Designing a nanobody against a PqqD family protein

The target is a PqqD family protein from an unclassified Anderseniella, possibly a single domain of it.

Target sequence: MSQQNIKSDSILIRTSQLPAAELGPDDTVLLDAERGVYYGLEGPARQIWEKLGEETTLDDICNSLIKEYDVERAQCESDTRAFLGELIENGLVKVR

Starting nanobody, numbered sequentially along the chain like the target: QVQLAESGGGLVQAGGSLRLSCAASGRTFLIFFMGWFRQAPGKERDFVAGIFGSSGSTYYADSVKGRFTITRDNYKNTLYLQMDSLKPEDTAVYYCKGLVRTPSPILLDEVWGQGTLVTVSS

Predicted structure:
Amino acid sequence: MSQQNIKSDSILIRTSQLPAAELGPDDTVLLDAERGVYYGLEGPARQIWEKLGEETTLDDICNSLIKEYDVERAQCESDTRAFLGELIENGLVKVR
Amino acid sequence: QVQLAESGGGLVQAGGSLRLSCAASGRTFLIFFMGWFRQAPGKERDFVAGIFGSSGSTYYADSVKGRFTITRDNYKNTLYLQMDSLKPEDTAVYYCKGLVRTPSPILLDEVWGQGTLVTVSS
């Protein structure tokens, strides 16, 4: 599923918990030890990742982000959709 | 696109101090995380201390807390490890590691320096 297929009400969730060396609440490095791949999540990206621990939508994610960050809704939606697309392409998130 | 070079290793007596440097070059604005790891003879590389590029948050292994201090000079693109109250068990090859941003918004590349030997005599 590409980022272009993510609707505002598409149901999104993590596919799994990574075996991880999470380094703290503000900055997260995830290690997939079986694949030898590192992922870096900070700021809004980390918050999106945390919300994806339960079923959520693009709309719900953006509602949460605009409460904390001074960002226009349209820009928030565009950036979040692109980020979710990358998570889906890497197999970290699925659309239900 | 990012290279790391360590320096500052050497022989020091127990109780002494040593300062390691890791100079980063290339596209250093891509650095997400920098840290120090060490490998004693016959052991795996263990985490020592690290710092995040954007937040500046620092993290330490329990074995070095209170004795080691990690800092970064953004003008020089250099990571430092100040090691005080050194013990023989701190003897190891010390490696600088970077995790570097890629065109992917989430993937990081791993970069290592060549290592610098620290020997602490009793």

All structures and outcomes here are computed predictions, and none comes from an assay.

1. Does Y59K/R101N/I106L compromise recognition of the target? Result: Yes, predicted recognition falls far below that of the template, the best design so far and for now the starting nanobody. In the template, Y59 in CDR2 hydrogen-bonds to the backbone of target L23. In CDR3, R101 forms a salt bridge with target E42, and I106 nestles among target Y39, L41, F83, L87 and N90. The candidate cannot be placed reliably on the target. Losing an aromatic ring, a charge pair or a close hydrophobic fit could each be responsible.

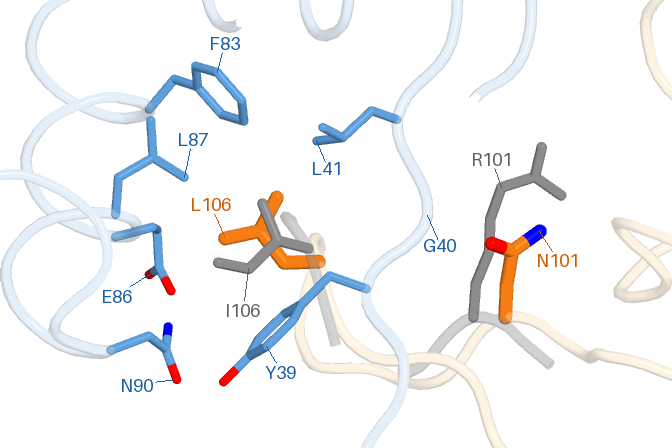
I106L and R101N with target Y39, L41, F83 and L87, showing old side chains in gray, new ones in orange and target residues in blue. Dashes in these pictures mark polar contacts in a single prediction; the description keeps to bonds found in a majority of the models.

2. By best estimate, does K97R strengthen, weaken or preserve binding? Result: It weakens predicted binding greatly. The template's K97, at the base of CDR3, hydrogen-bonds to target Y38, while the arginine version has no dependable binding pose. The positive charge is kept, so the larger guanidinium group may be hard to accommodate in this particular template. The template keeps K97.

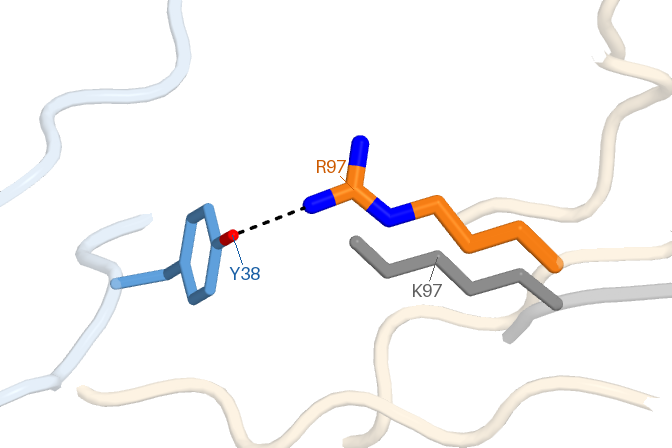
K97R beside target Y38.

3. In which direction does I106V push binding? Result: Downward, in the prediction. Valine keeps the backbone hydrogen bond to target G40 and still touches target Y39 and F83, but it no longer reaches L41, L87 or N90. This hollow between a target strand and helix seems to need isoleucine's extra carbon to fill it, and I106 stays.

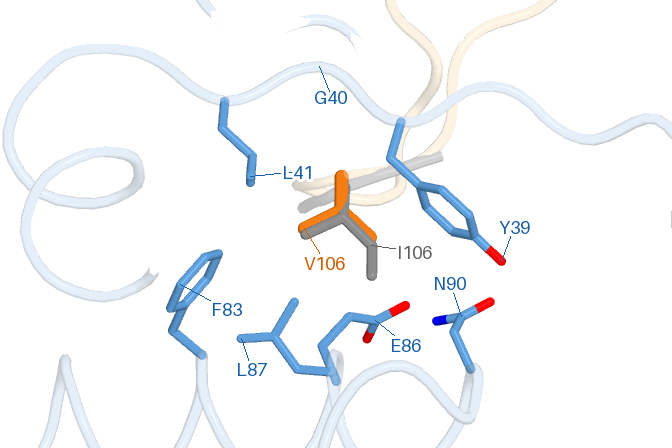
I106V with target Y39, G40, L41, F83, L87 and N90.

4. Does F32W/P105Q/I106R compromise recognition? Result: Yes, modelled recognition is severely compromised. The template's F32, in CDR1, lies against target V29, G40 and E42, and its P105 touches target E86. With all three mutations, the position of the nanobody becomes uncertain. A charged arginine in the largely hydrophobic site of I106 is a plausible cause, though the other two changes may contribute. None is kept.

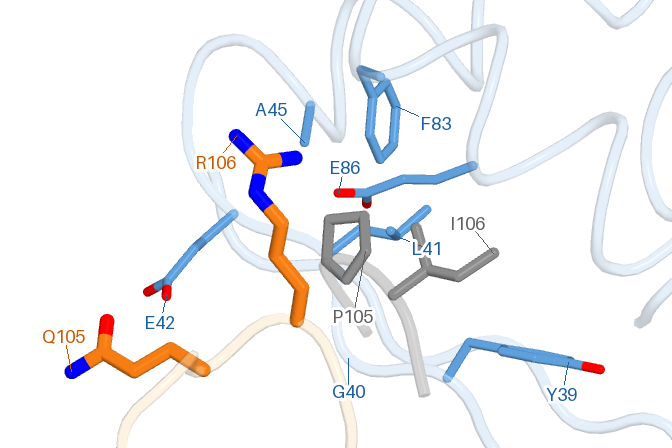
I106R and P105Q with target Y39, L41, F83 and E86.

5. Is L108Y expected to strengthen, weaken or preserve binding? Result: It weakens binding, by this estimate. The template's L108, in CDR3, makes a backbone-to-backbone hydrogen bond with target Y38 and rests along the strand from Y38 to G40. The candidate docks differently, with Y108 hydrogen-bonding to the backbone of target E42 instead. The ring probably does not fit where leucine sits, and the template is unchanged.

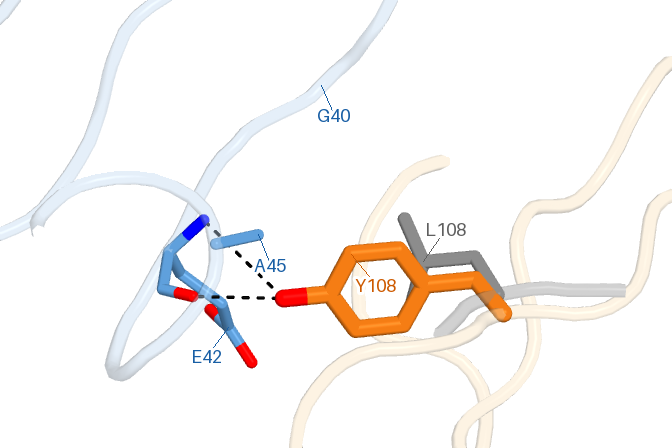
L108Y with target G40, E42 and A45, the old binder laid onto the new pose.

6. Which way does P105M push binding? Result: Upward, as modelled. Proline touches only target E86, whereas methionine extends over A82, F83 and E86 on the target helix. Its backbone also hydrogen-bonds to E86, as does the neighbouring binder residue S104. The gain likely comes from covering more nonpolar surface and from freeing a backbone NH, which proline lacks. This candidate becomes the template.

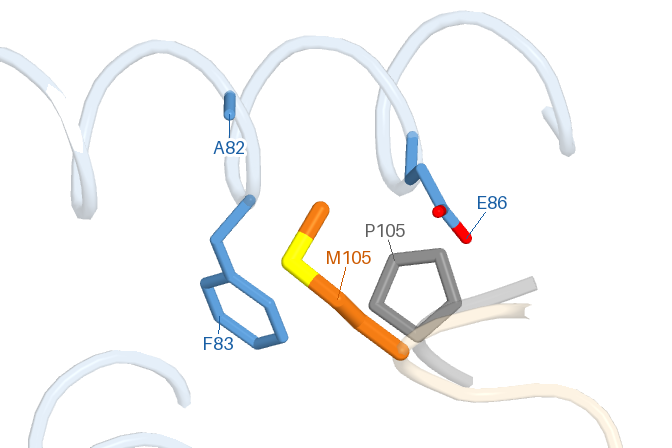
P105M with target A82, F83 and E86.

7. Does K97R/L107I/D109E compromise recognition? Result: No, predicted recognition improves. R97 gives up lysine's contacts with target Y38 and forms a salt bridge with target E22. I107 keeps leucine's contact with target Y39 and adds V37, while binder position 109 has no lasting target contact as either acid. Elsewhere, binder F33 and F52 now meet target E22, and binder S57 meets target P25.

K97R alone fared very badly in candidate 2, so its effect appears to depend on the surrounding residues, which now include M105 too. This comparison cannot divide the credit among the three mutations, and all enter the template.

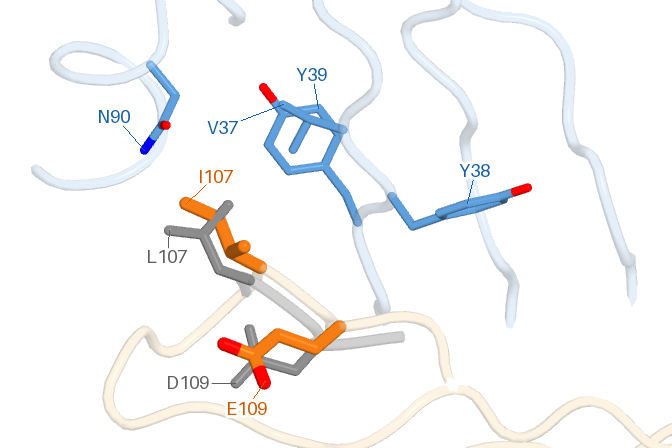
L107I and D109E with target V37, Y38, Y39 and N90.

8. What is the best estimate for L108I: stronger, weaker or unchanged binding? Result: Weaker, by this estimate. Isoleucine preserves both the backbone bond to target Y38 and the contacts from Y38 to G40, so its own contacts do not explain the drop. The differences lie farther away. Binder F33 and F52 leave target E22, and F52 also leaves D27, while binder F32 gains target T28, and binder F33 and F47 gain target L23. Branching nearer the backbone may nudge the whole nanobody into a less favourable position. L108 stays.

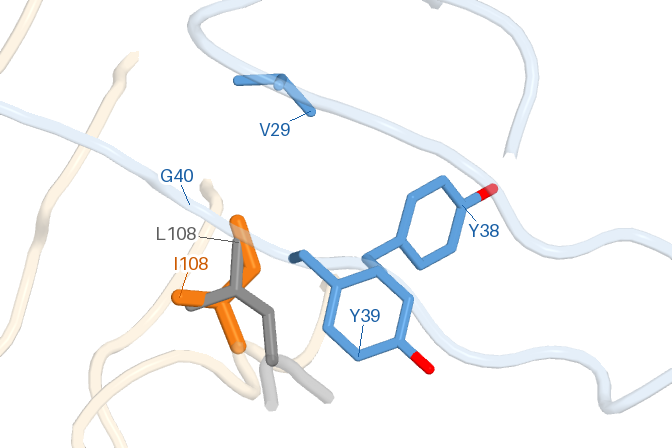
L108I with target V29, Y38, Y39 and G40.

9. In which direction does I106M push binding? Result: Sharply downward, in the prediction. The template's I106 now touches target Y39, F83, E86, L87 and N90 and keeps its backbone bond to G40. With methionine, no convincing complex emerges. Together with the valine result, this suggests that being hydrophobic is not enough here: the site favours isoleucine's size and branched shape, which the template retains.

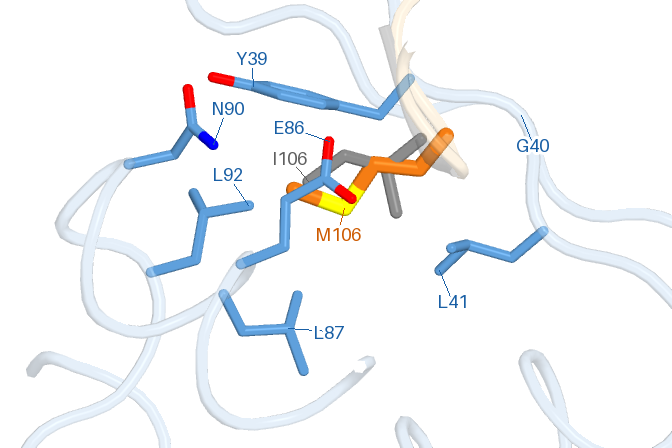
I106M with target Y39, G40, L41, E86, L87 and N90.

10. Does I107L compromise recognition? Result: Yes, predicted recognition is heavily compromised. Restoring the original leucine leaves the contacts with target V37 and Y39 in place. Yet binder F33 and F52 lose target E22, and binder S57 loses target P25, the very contacts gained in candidate 7. This reversal isolates I107 as important in the current template, which keeps it. Beta-branched residues favour an extended backbone, so it may hold CDR3 in a shape that positions the other loops.

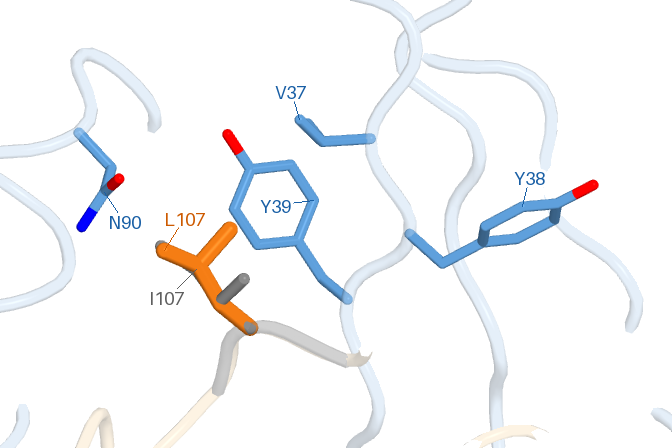
I107L with target V37, Y38, Y39 and N90.

11. Would Y59L be expected to strengthen, weaken or preserve binding? Result: It strengthens binding, by this estimate. The template's tyrosine touches target L23 and G24 and hydrogen-bonds to their backbone. Leucine gives up those bonds and settles against target E22 and L23. Binder F52 also loses its contact with target V29, and binder S54 its hydrogen bond to target E42. These losses make the improvement hard to explain from contacts alone, though a compact nonpolar side chain may sit more comfortably at this strand edge. L59 joins the template.

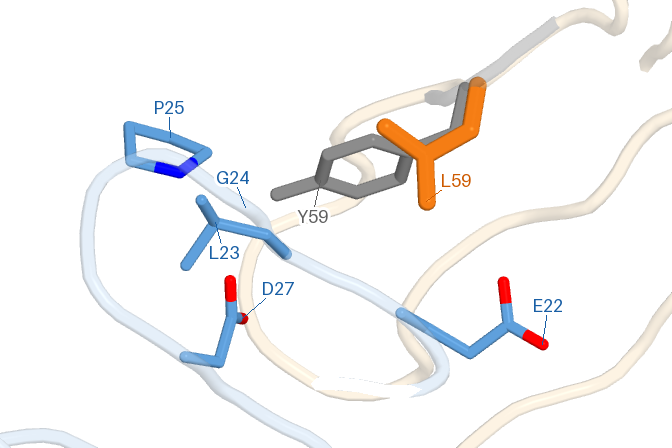
Y59L with target E22, L23, G24, P25 and D27.

12. Which way does L99P push binding? Result: Steeply downward, as modelled. The template's L99, in CDR3, covers target V29 and Y38, and the proline version finds no well-defined position on the target. Proline shortens the hydrophobic side chain, removes a backbone NH and restricts the loop, any of which could be costly. L99 remains.

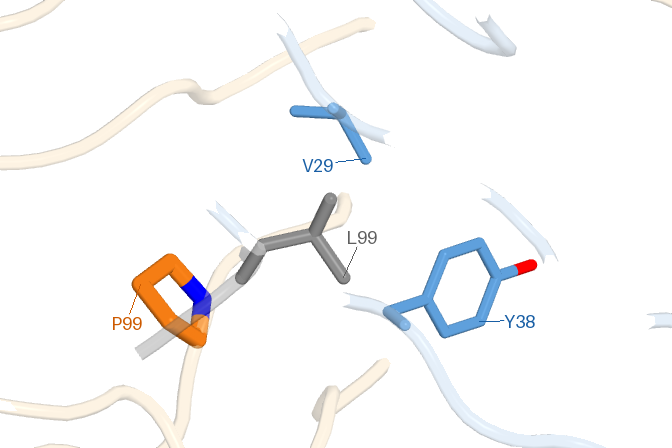
L99P with target V29 and Y38, the variant laid onto the earlier design's pose.

13. Does F52N/L99N/L108R compromise recognition? Result: Yes, computed recognition drops a long way. In the template, F52 in CDR2 spreads across target E22, L23, G24, D27 and T28, while L99 and L108 both lean on target Y38. The candidate makes all three positions polar or charged, and its docking is unreliable. Lost hydrophobic contact is the likely reason, but no single mutation can be blamed. The template stands.

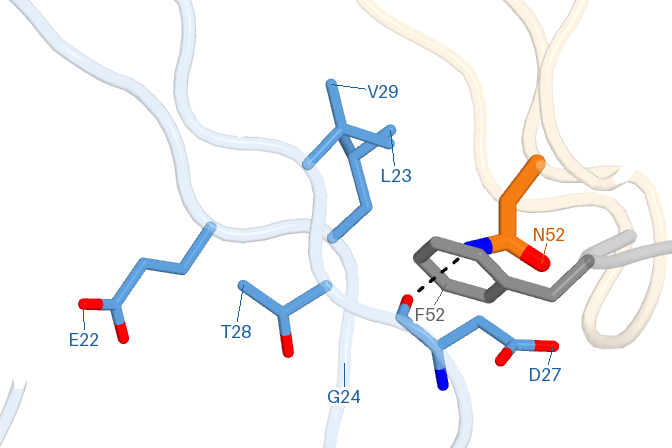
F52N with target E22, L23, G24, D27, T28 and V29.

14. By best estimate, does F52Y/S55L/I106W strengthen, weaken or preserve binding? Result: It weakens predicted binding by a wide margin. The candidate adds a hydroxyl to F52, removes the one that S55 in CDR2 uses to bond with target D27, and puts a bulky indole in place of I106. No trustworthy arrangement of the two proteins results. Crowding at binder position 106 would fit its earlier sensitivity, although the mutations are not tested separately. None is carried forward.

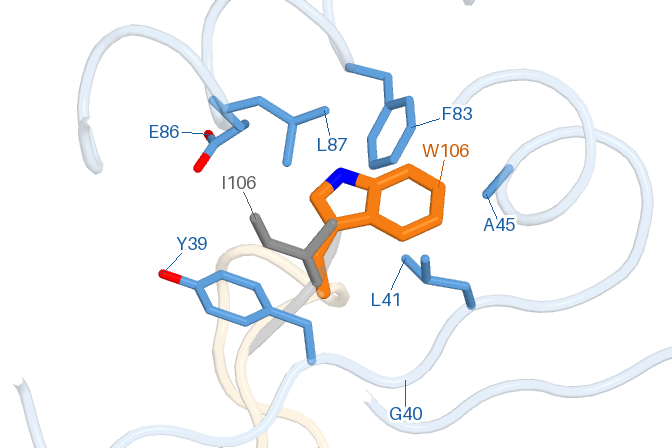
I106W with target Y39, G40, L41, F83, E86 and L87.

15. In which direction does I107S push binding? Result: Far downward, in the prediction. The template's isoleucine lies against target V37 and Y39, and with serine the binding pose is unresolved. A small polar side chain would cover little of that patch. Since leucine also does poorly in place of I107, both nonpolar bulk and beta branching probably matter. I107 is retained.

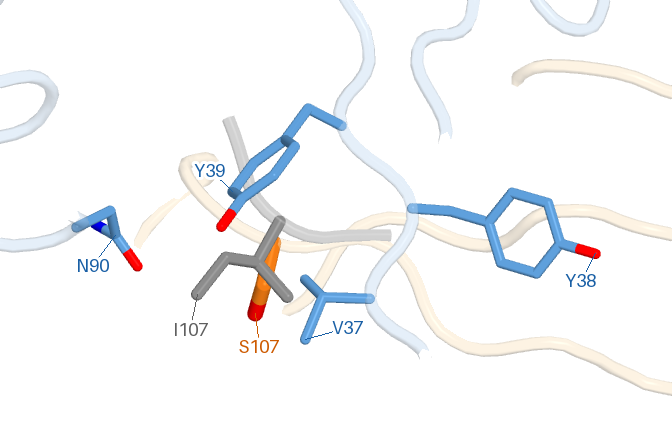
I107S with target V37, Y38, Y39 and N90, the variant laid onto the earlier design's pose.

16. Does G53L compromise recognition? Result: No, predicted recognition is essentially unaffected. Neither glycine nor leucine at this CDR2 position makes a sustained contact with the target. Binder I106 loses its touch on target E86, with little apparent cost. The added side chain seems to offer the interface nothing, and the template keeps G53.

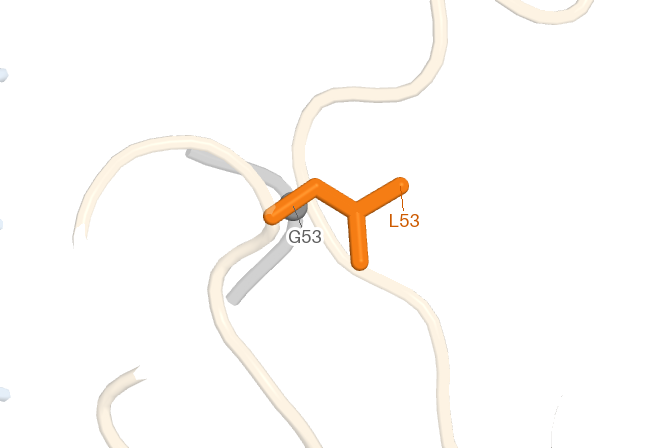
G53L, with no target residue close enough to be drawn.

The best design overall is candidate 11, which carries Y59L/K97R/P105M/L107I/D109E. It is predicted to bind far better than the starting nanobody, and its interface is modelled with confidence.

Final sequence: QVQLAESGGGLVQAGGSLRLSCAASGRTFLIFFMGWFRQAPGKERDFVAGIFGSSGSTLYADSVKGRFTITRDNYKNTLYLQMDSLKPEDTAVYYCRGLVRTPSMIILEEVWGQGTLVTVSS

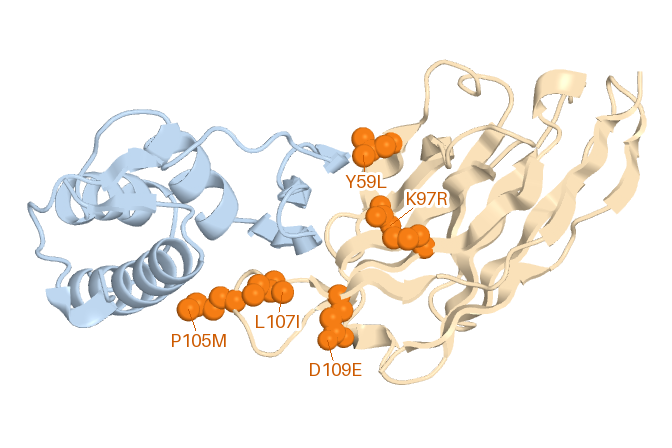
The whole final complex, with the target in pale blue, the binder in pale orange and side chains that differ from the start as orange spheres.

The predictions favor a binder whose CDR3 runs along the target strand from V37 to G40, with backbone hydrogen bonds from binder I106 to target G40 and from binder L108 to target Y38. This stretch needs hydrophobic side chains of particular shapes: isoleucine at 106 to reach target F83 and L87, isoleucine at 107 against target V37 and Y39, and leucine at 108. Binder M105 extends the contact over target A82, F83 and E86, and binder L99 covers target V29 and Y38.

Around that core, the favored design places binder F33, F47, F52 and L59 against target E22, with F52 and L59 also on L23, and binder F32 near target V29 and G40. The target's acidic residues are met by polar partners from the binder: R97 for E22, R101 for E42, S55 for D27 and S104 for E86. Most of these surrounding positions are not tested alone, and R97 succeeds only alongside other mutations.

The predictions argue against proline at binder position 99, serine at 107 and tyrosine at 108. They also disfavor seemingly conservative swaps at 106 to 108, where exchanging one nonpolar side chain for another can disturb contacts across the interface.